Engineer: The target is a bacterial cation transporter, possibly just one domain of it. The site is a largely hydrophobic surface of helices, strands and loops, and the binder is a 93-residue helical minibinder.

Target sequence: MVFYRIKHHVPGRIKIEVPFIKGLSISALKELPPIPMPAGIKDVRPNPLTGSVVITYNHKDIDIVKYLEDIAFHLTTQNLMGTAGKIG

Starting binder: NDEEEFEDGNGKGESKSRFLLLIIALTVANAQAFIAYVRKRGKSKEVLEKIKQIEELIIKIRIAINKGNWKEVMKLVSELLSIKKELAKLVFN

Modelled complex:
């Protein structure tokens, strides 16, 4: 089950489309708590005008495509509480 | 006693908050894909009611994010995951 699309990918930068992002107010994000990012992710930049997210990462530290596939697998199988829901 | 508070600069905390938003958005997108899959297969009244509950929750999550109401966002995401789990049990036994 595919619920996001890779729009563009070069080493160090991947752009995905996540429709829920479209129309959100990014300025309200300062109220959200920060959570640990995986090693190798440098920046996450959502674009509420297009519904896309650009992720900047260090390709030597993380296989970003595999990481996103692992998250998608957990969300699809509902294993979220055992693994991806834990912080740090 | 010096009561100096660290003032957070812009930028460094924002990536971790934007990462949380990414995870929430992927969770919502996964739920949307799941109910689209379910609508194609089973249409019992109980299944349709849970789909409606999921759709209503997604709207409320968007509103809560736009208001910056973090506690409400996390509460609603937890409810979404619970109802999605119940729906999966109805669909897959």
């Amino acid at each position: 089950m595919v619920f996001y699309r890779i729009k563009h990918h070069v080493p160090g930068r991947i752009k995905i489309e996540v429709p829920f992002i479209k129309g959100l107010s990014i300025s309200a994000l300062k109220e959200l708590p920060p959570i640990p990012m995986p090693a190798g992710i440098k920046d996450v930049r959502p674009n509420p005008l297009t519904g896309s997210v650009v992720i900047t990462y260090n390709h030597k530290d993380i296989d970003i495509v595999k990481y996103l596939e692992d998250i998608a697998f957990h969300l699809t199988t509902q294993n979220l509480m055992g693994t991806a829901g834990k912080i740090g | 006693n010096d009561e100096e508070e660290f003032e957070d600069g812009n930028g460094k905390g924002e990536s971790k908050s934007r990462f949380l938003l990414l995870i929430i958005a992927l969770t919502v997108a996964n739920a949307q894909a799941f109910i689209a899959y379910v609508r194609k297969r089973g249409k019992s009244k109980e299944v349709l009611e849970k789909i409606k509950q999921i759709e209503e929750l997604i709207i409320k999550i968007r509103i809560a994010i736009n208001k910056g109401n973090w506690k409400e966002v996390m509460k609603l995401v937890s409810e979404l995951l619970s109802i999605k789990k119940e729906l999966a049990k109805l669909v897959f036994n």

How do they meet?

Analyst: The structures and outcomes here are all computed, with no measured affinities behind them. The binder's second helix lays Phe19, Leu22 and Leu26 against nonpolar side chains, while its Arg18 forms a salt bridge with target Asp43. Its third helix covers target Phe20 and Leu24. Each candidate makes one swap in the reference, the best binder so far.

Engineer: What does glutamine in place of Arg62 do, in the binder's third helix?

Analyst: It ranks about the same, so the reference stands. Glutamine still rests against target Phe20 and Leu24 but loses arginine's hydrogen bonds to the backbone of target Phe20 and Lys22. Those bonds appear dispensable when the packing survives.

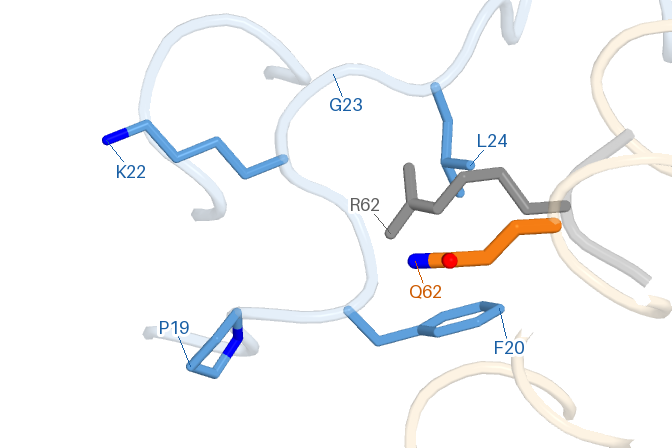
Glutamine (orange) in place of Arg62 (gray), with target residues including Phe20, Lys22 and Leu24 in blue. Here and below, any dashes link polar atoms that lie close in one sampled model; the text goes by what most predictions agree on, which may be fewer bonds.

Engineer: And histidine in place of Asn30, in the second helix?

Analyst: That is expected to enhance affinity, and it becomes the reference. Asparagine touches target Phe3 and Leu75; histidine keeps Phe3 and trades Leu75 for Met1. Its ring may suit these aromatic and sulfur-containing neighbours better than a small amide does. Elsewhere, binder Ile23 gains target Ile71, and binder Leu20 loses target Leu32.

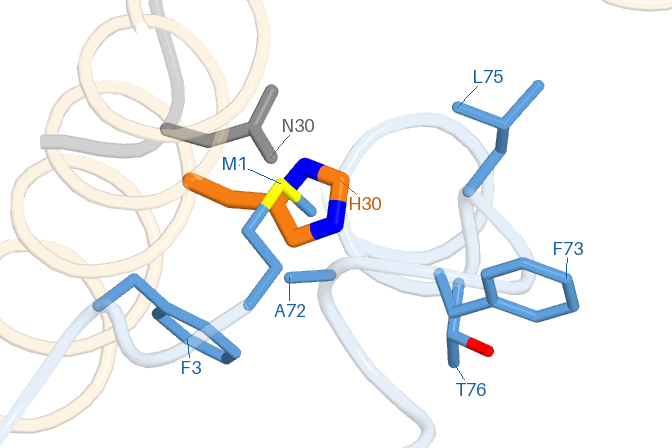
Histidine in place of Asn30, with target Met1, Phe3 and Leu75.

Engineer: What about leucine in place of Ile23, on the same helix?

Analyst: Predicted affinity hardly moves, and isoleucine stays. Leucine gives up the contact with target Ile71 and only grazes target Ile35, while binder Leu81 picks up target Leu80. The loss and gain may offset each other.

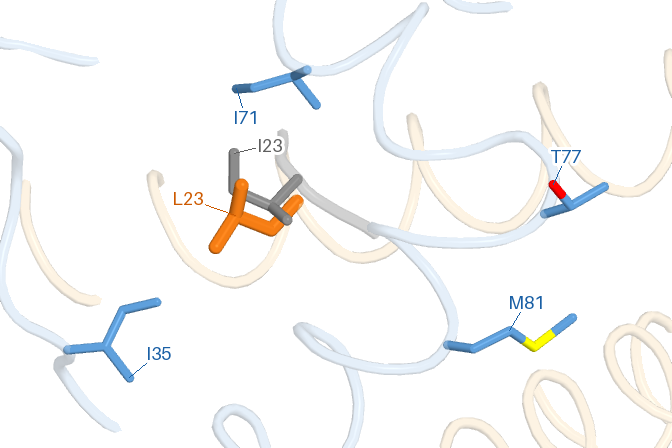
Leucine in place of Ile23, with target Ile35 and Ile71.

Engineer: How does phenylalanine in place of Asp8 fare, in a binder loop?

Analyst: It ranks level with the reference and is not kept. Aspartate has no stable partner, whereas the ring reaches target Ile26, Leu29 and Pro46. That is a sensible hydrophobic match, so the contacts don't explain the lack of benefit.

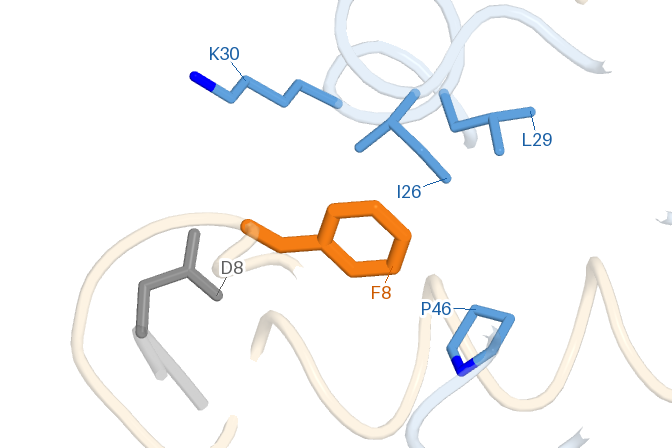
Phenylalanine in place of Asp8, with the old binder overlaid on the new pose beside target Ile26, Leu29 and Pro46.

Engineer: And tyrosine in place of Phe6, in the first helix?

Analyst: This is an equivalent predicted binder, so phenylalanine stays. Tyrosine meets target Ile26 and Pro48, where phenylalanine makes no lasting contact. Reaching this patch does not seem sufficient to help.

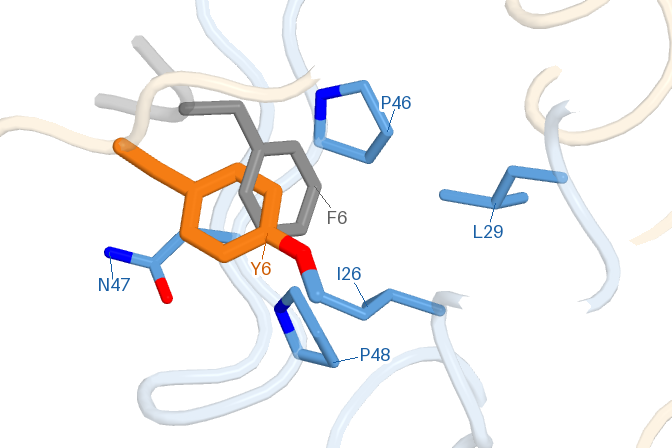
Tyrosine in place of Phe6, with target Ile26 and Pro48.

Engineer: What happens with lysine in place of Ala33, in the second helix?

Analyst: The ranking is essentially unchanged, as is the reference. Lysine keeps alanine's contacts with target Met1 and Phe3 and adds target Val2. The hydrocarbon part of its side chain can probably do the job of alanine's methyl group.

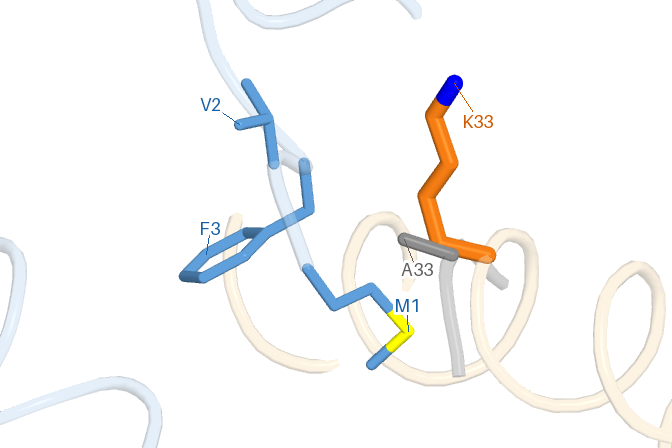
Lysine in place of Ala33, with target Met1, Val2 and Phe3.

Engineer: How about aspartate in place of Glu5, in the first helix?

Analyst: No real change in affinity is expected, and the swap is dropped. Glutamate has no persistent contact, and the shorter acid merely brushes target Arg45. The charges are complementary, but no salt bridge appears.

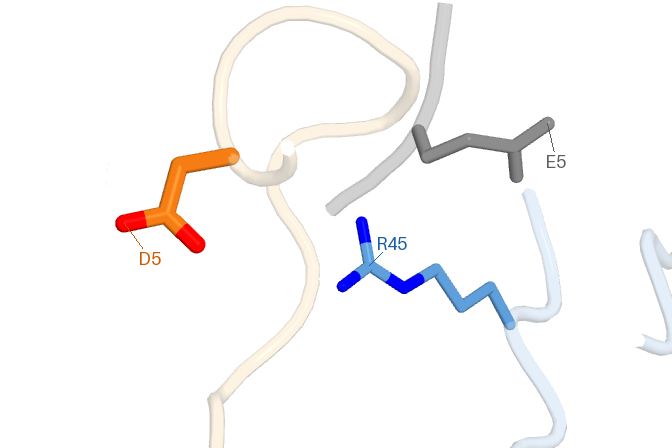
Aspartate in place of Glu5, with the old binder overlaid on the new pose near target Arg45.

Engineer: And arginine in place of Phe6, next door?

Analyst: It ranks about the same and is set aside. Neither side chain holds on to the target. With phenylalanine, tyrosine and arginine all comparable, this position seems to contribute little.

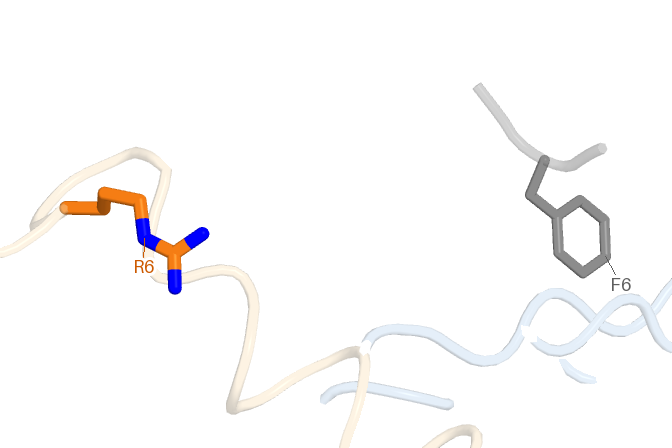
Arginine in place of Phe6, with the old binder overlaid on the new pose and no target residue near enough to draw.

Engineer: What does glutamine in place of Lys16 do, early in the second helix?

Analyst: It makes a better predicted binder and joins His30 in the reference. Both side chains lie against target Pro34, Ile35 and Met37, although a backbone hydrogen bond to Ile35 disappears. A neutral amide may suit this nonpolar loop better than a charge. Neighbours shift too: binder Ser17, Leu20 and Leu21 gain target Leu29, Leu32 and Ile26 respectively, while binder Ser15, Leu21 and Trp70 lose other packing, so the cause is uncertain.

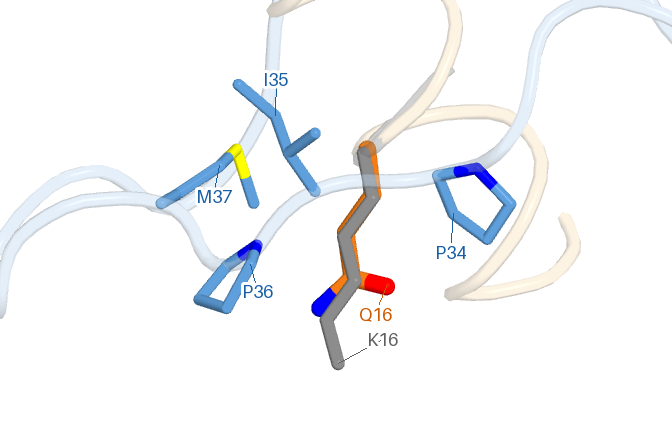
Glutamine in place of Lys16, with target Pro34, Ile35 and Met37.

Engineer: What about glycine in place of Ala33?

Analyst: That is expected to reduce affinity, so alanine stays. Without the methyl group, the position scarcely reaches target Met1 and Phe3, and binder Leu26 also loses Phe3. Glycine tends to destabilize helices as well. Since lysine is tolerated, the likely requirement is a helix-friendly side chain with some surface to pack.

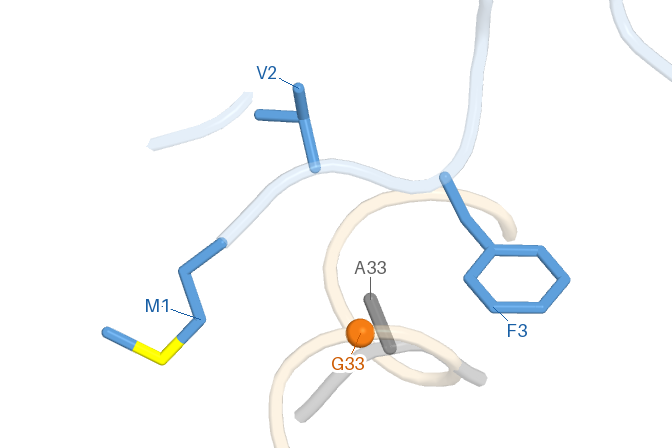
Glycine in place of Ala33, with target Met1, Val2 and Phe3.

Engineer: And arginine in place of Thr27, midway along that helix?

Analyst: This candidate ranks worse and is discarded. Either residue touches target Leu75, but with arginine present, binder Ile23 loses Leu75, amid other gains and losses. A long, charged side chain may fit poorly beside this hydrophobic part of the target.

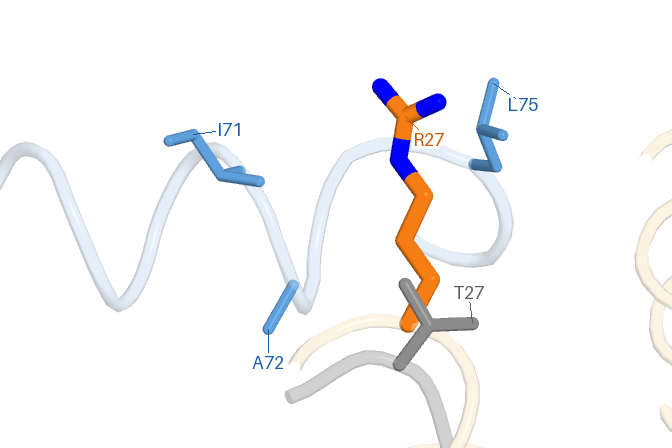
Arginine in place of Thr27, with target Ile71, Ala72 and Leu75.

Engineer: How does phenylalanine in place of binder Leu20 compare?

Analyst: Predicted affinity is similar, and leucine remains. The ring keeps target Leu32 and Ile35 and adds Pro33, while binder Ile23 and Leu26 lose target Leu75 and Ile71 respectively. The larger hydrophobe seems to redistribute packing without improving it.

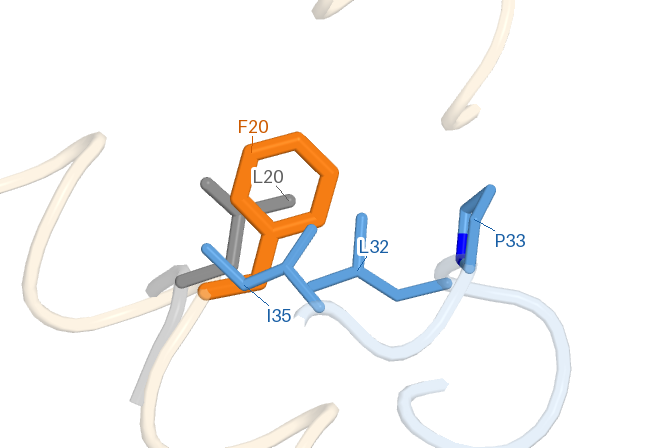
Phenylalanine in place of Leu20, with target Leu32, Pro33 and Ile35.

Engineer: What about valine in place of Phe34, further along the second helix?

Analyst: It is a poorer predicted binder, so phenylalanine is retained. Both touch target Met1, but valine offers less surface, and its branched shape is less favorable in a helix. Either could matter, as could binder Leu26 losing target Phe3.

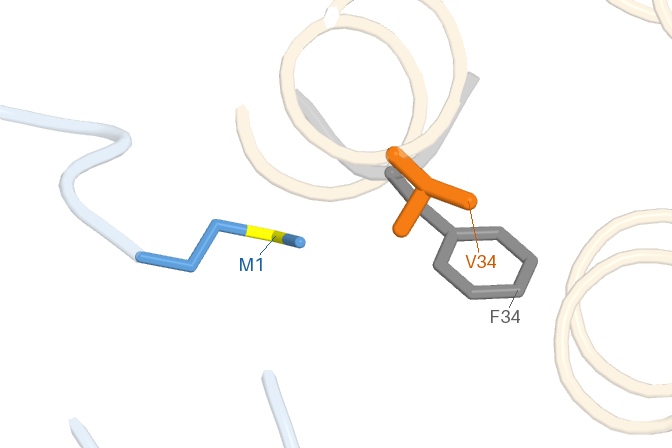
Valine in place of Phe34, with target Met1.

Engineer: And alanine in place of Ser15, near that helix's start?

Analyst: The two rank alike, and serine stays. Its hydrogen bond to target Asp43 gives way to alanine's nonpolar contact with target Met37. The bond may be expendable because binder Arg18 still pairs with that aspartate.

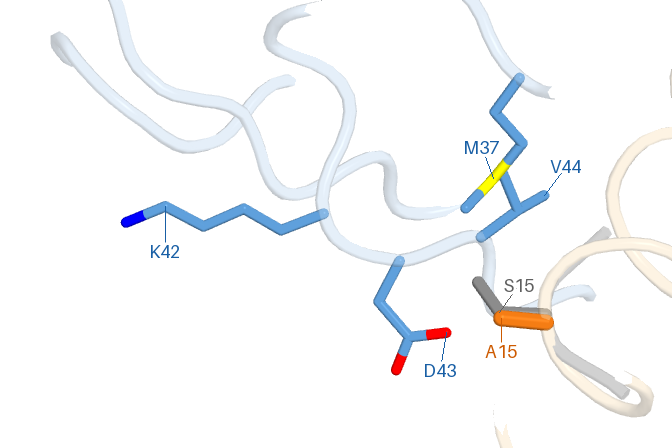
Alanine in place of Ser15, with target Met37 and Asp43.

Engineer: What does asparagine in place of Val77 do, in the fourth helix?

Analyst: It is expected to reduce affinity sharply and is rejected. Valine has no regular target contact, while asparagine hydrogen-bonds to target Thr77. However, binder Ile23 loses target Leu75, and binder Leu26 loses target Val18. Valine may support the binder's own helix packing, which a polar amide would disturb, though the interface contacts alone don't explain so large a drop.

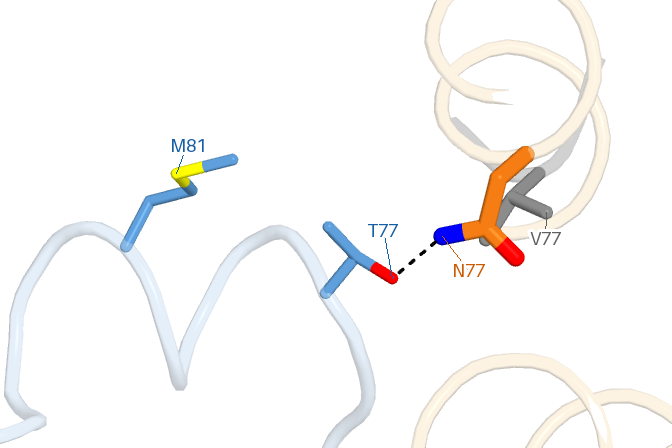
Asparagine in place of Val77, with target Thr77 and Met81.

Engineer: How about tryptophan in place of Ala25, in the second helix?

Analyst: It ranks far worse, leaving the reference as it is. Alanine sits against target Ile21; tryptophan also touches target Phe20, Leu24, Ile26, Pro46 and Val53. Meanwhile, binder Ile61 loses target Phe20. The bulky ring probably crowds a close-fitting region, despite all its new neighbours.

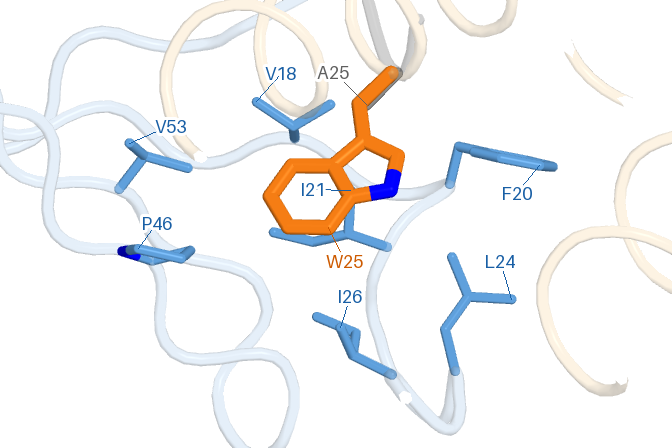
Tryptophan in place of Ala25, with target Phe20, Ile21, Leu24, Ile26, Pro46 and Val53.

Engineer: And glutamine in place of Asp8, back in the loop?

Analyst: Expected affinity holds steady, and the swap is not adopted. Neither residue engages the target consistently. Together with the phenylalanine result, that suggests a permissive position.

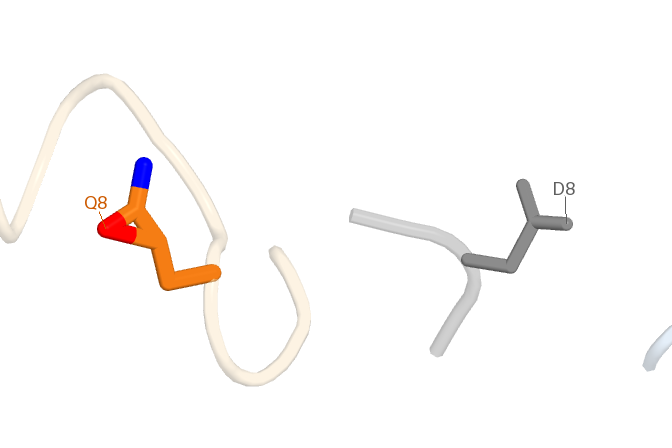
Glutamine in place of Asp8, with the old binder overlaid on the new pose and no target residue near enough to draw.

Engineer: What about isoleucine in place of Ala25?

Analyst: It is a comparable predicted binder, so alanine stays. Isoleucine keeps target Ile21 and adds Val18 and Phe20, while binder Ile23 and Leu26 lose target Ile71. There appears to be room for a medium aliphatic side chain, though not for tryptophan.

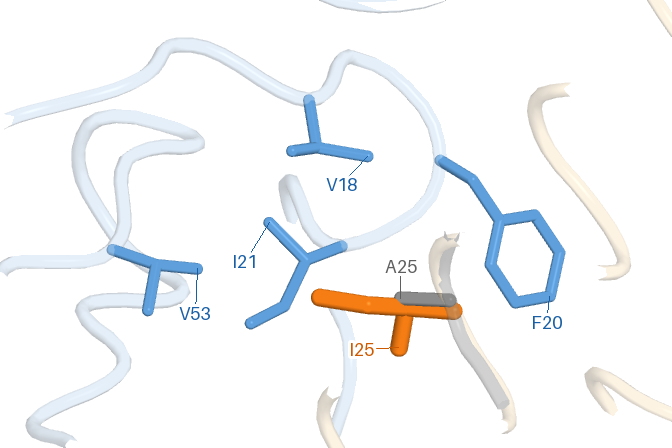
Isoleucine in place of Ala25, with target Val18, Phe20 and Ile21.

Engineer: Which design comes out best overall?

Analyst: The one with histidine in place of Asn30 and glutamine in place of Lys16. It ranks better than the starting binder, and its interface is predicted with confidence.

Its sequence: NDEEEFEDGNGKGESQSRFLLLIIALTVAHAQAFIAYVRKRGKSKEVLEKIKQIEELIIKIRIAINKGNWKEVMKLVSELLSIKKELAKLVFN

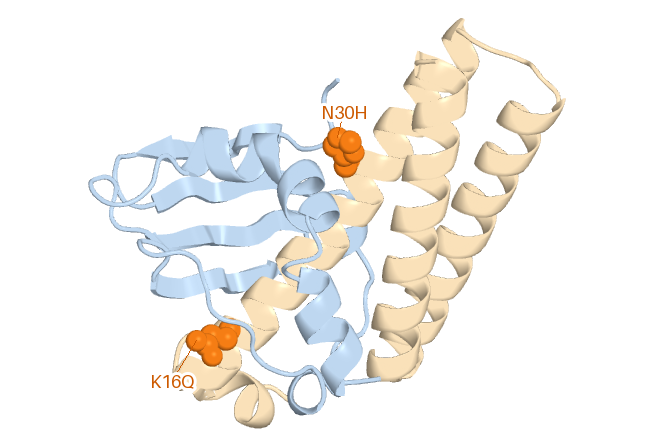
The whole complex, with the target in pale blue, the binder in pale orange, and binder Gln16 and His30 as orange spheres.

Engineer: So what does this target want from a binder?

Analyst: The predictions favor a long helix with a hydrophobic face. Binder Phe19 lies among target Ile35, Met37, Val44 and Tyr67; binder Leu22 covers the target's strands; and binder Ile23 and Leu26 meet target Ile71. Binder Arg18 supplies a positive charge for target Asp43. From the other helices, binder Ile61 and Ile65 cover target Phe20, and binder Trp70 lies against target Leu29 and Leu32. Of these binder positions only Ile23 is varied, so the other roles rest on modelled contacts.

The swaps favor neutral glutamine over lysine at binder position 16. Around target Met1 and Phe3, they favor histidine at binder position 30, phenylalanine over valine at 34, and at least a methyl group at 33. Binder position 20 accepts leucine or phenylalanine, and 25 a small or medium aliphatic residue.

The predictions argue against great bulk at binder position 25, arginine at 27, glycine at 33 and a polar amide at 77. The swaps in the first helix and nearby loop bring no predicted gain even when they reach the target, so added contact alone is a poor guide to a better design.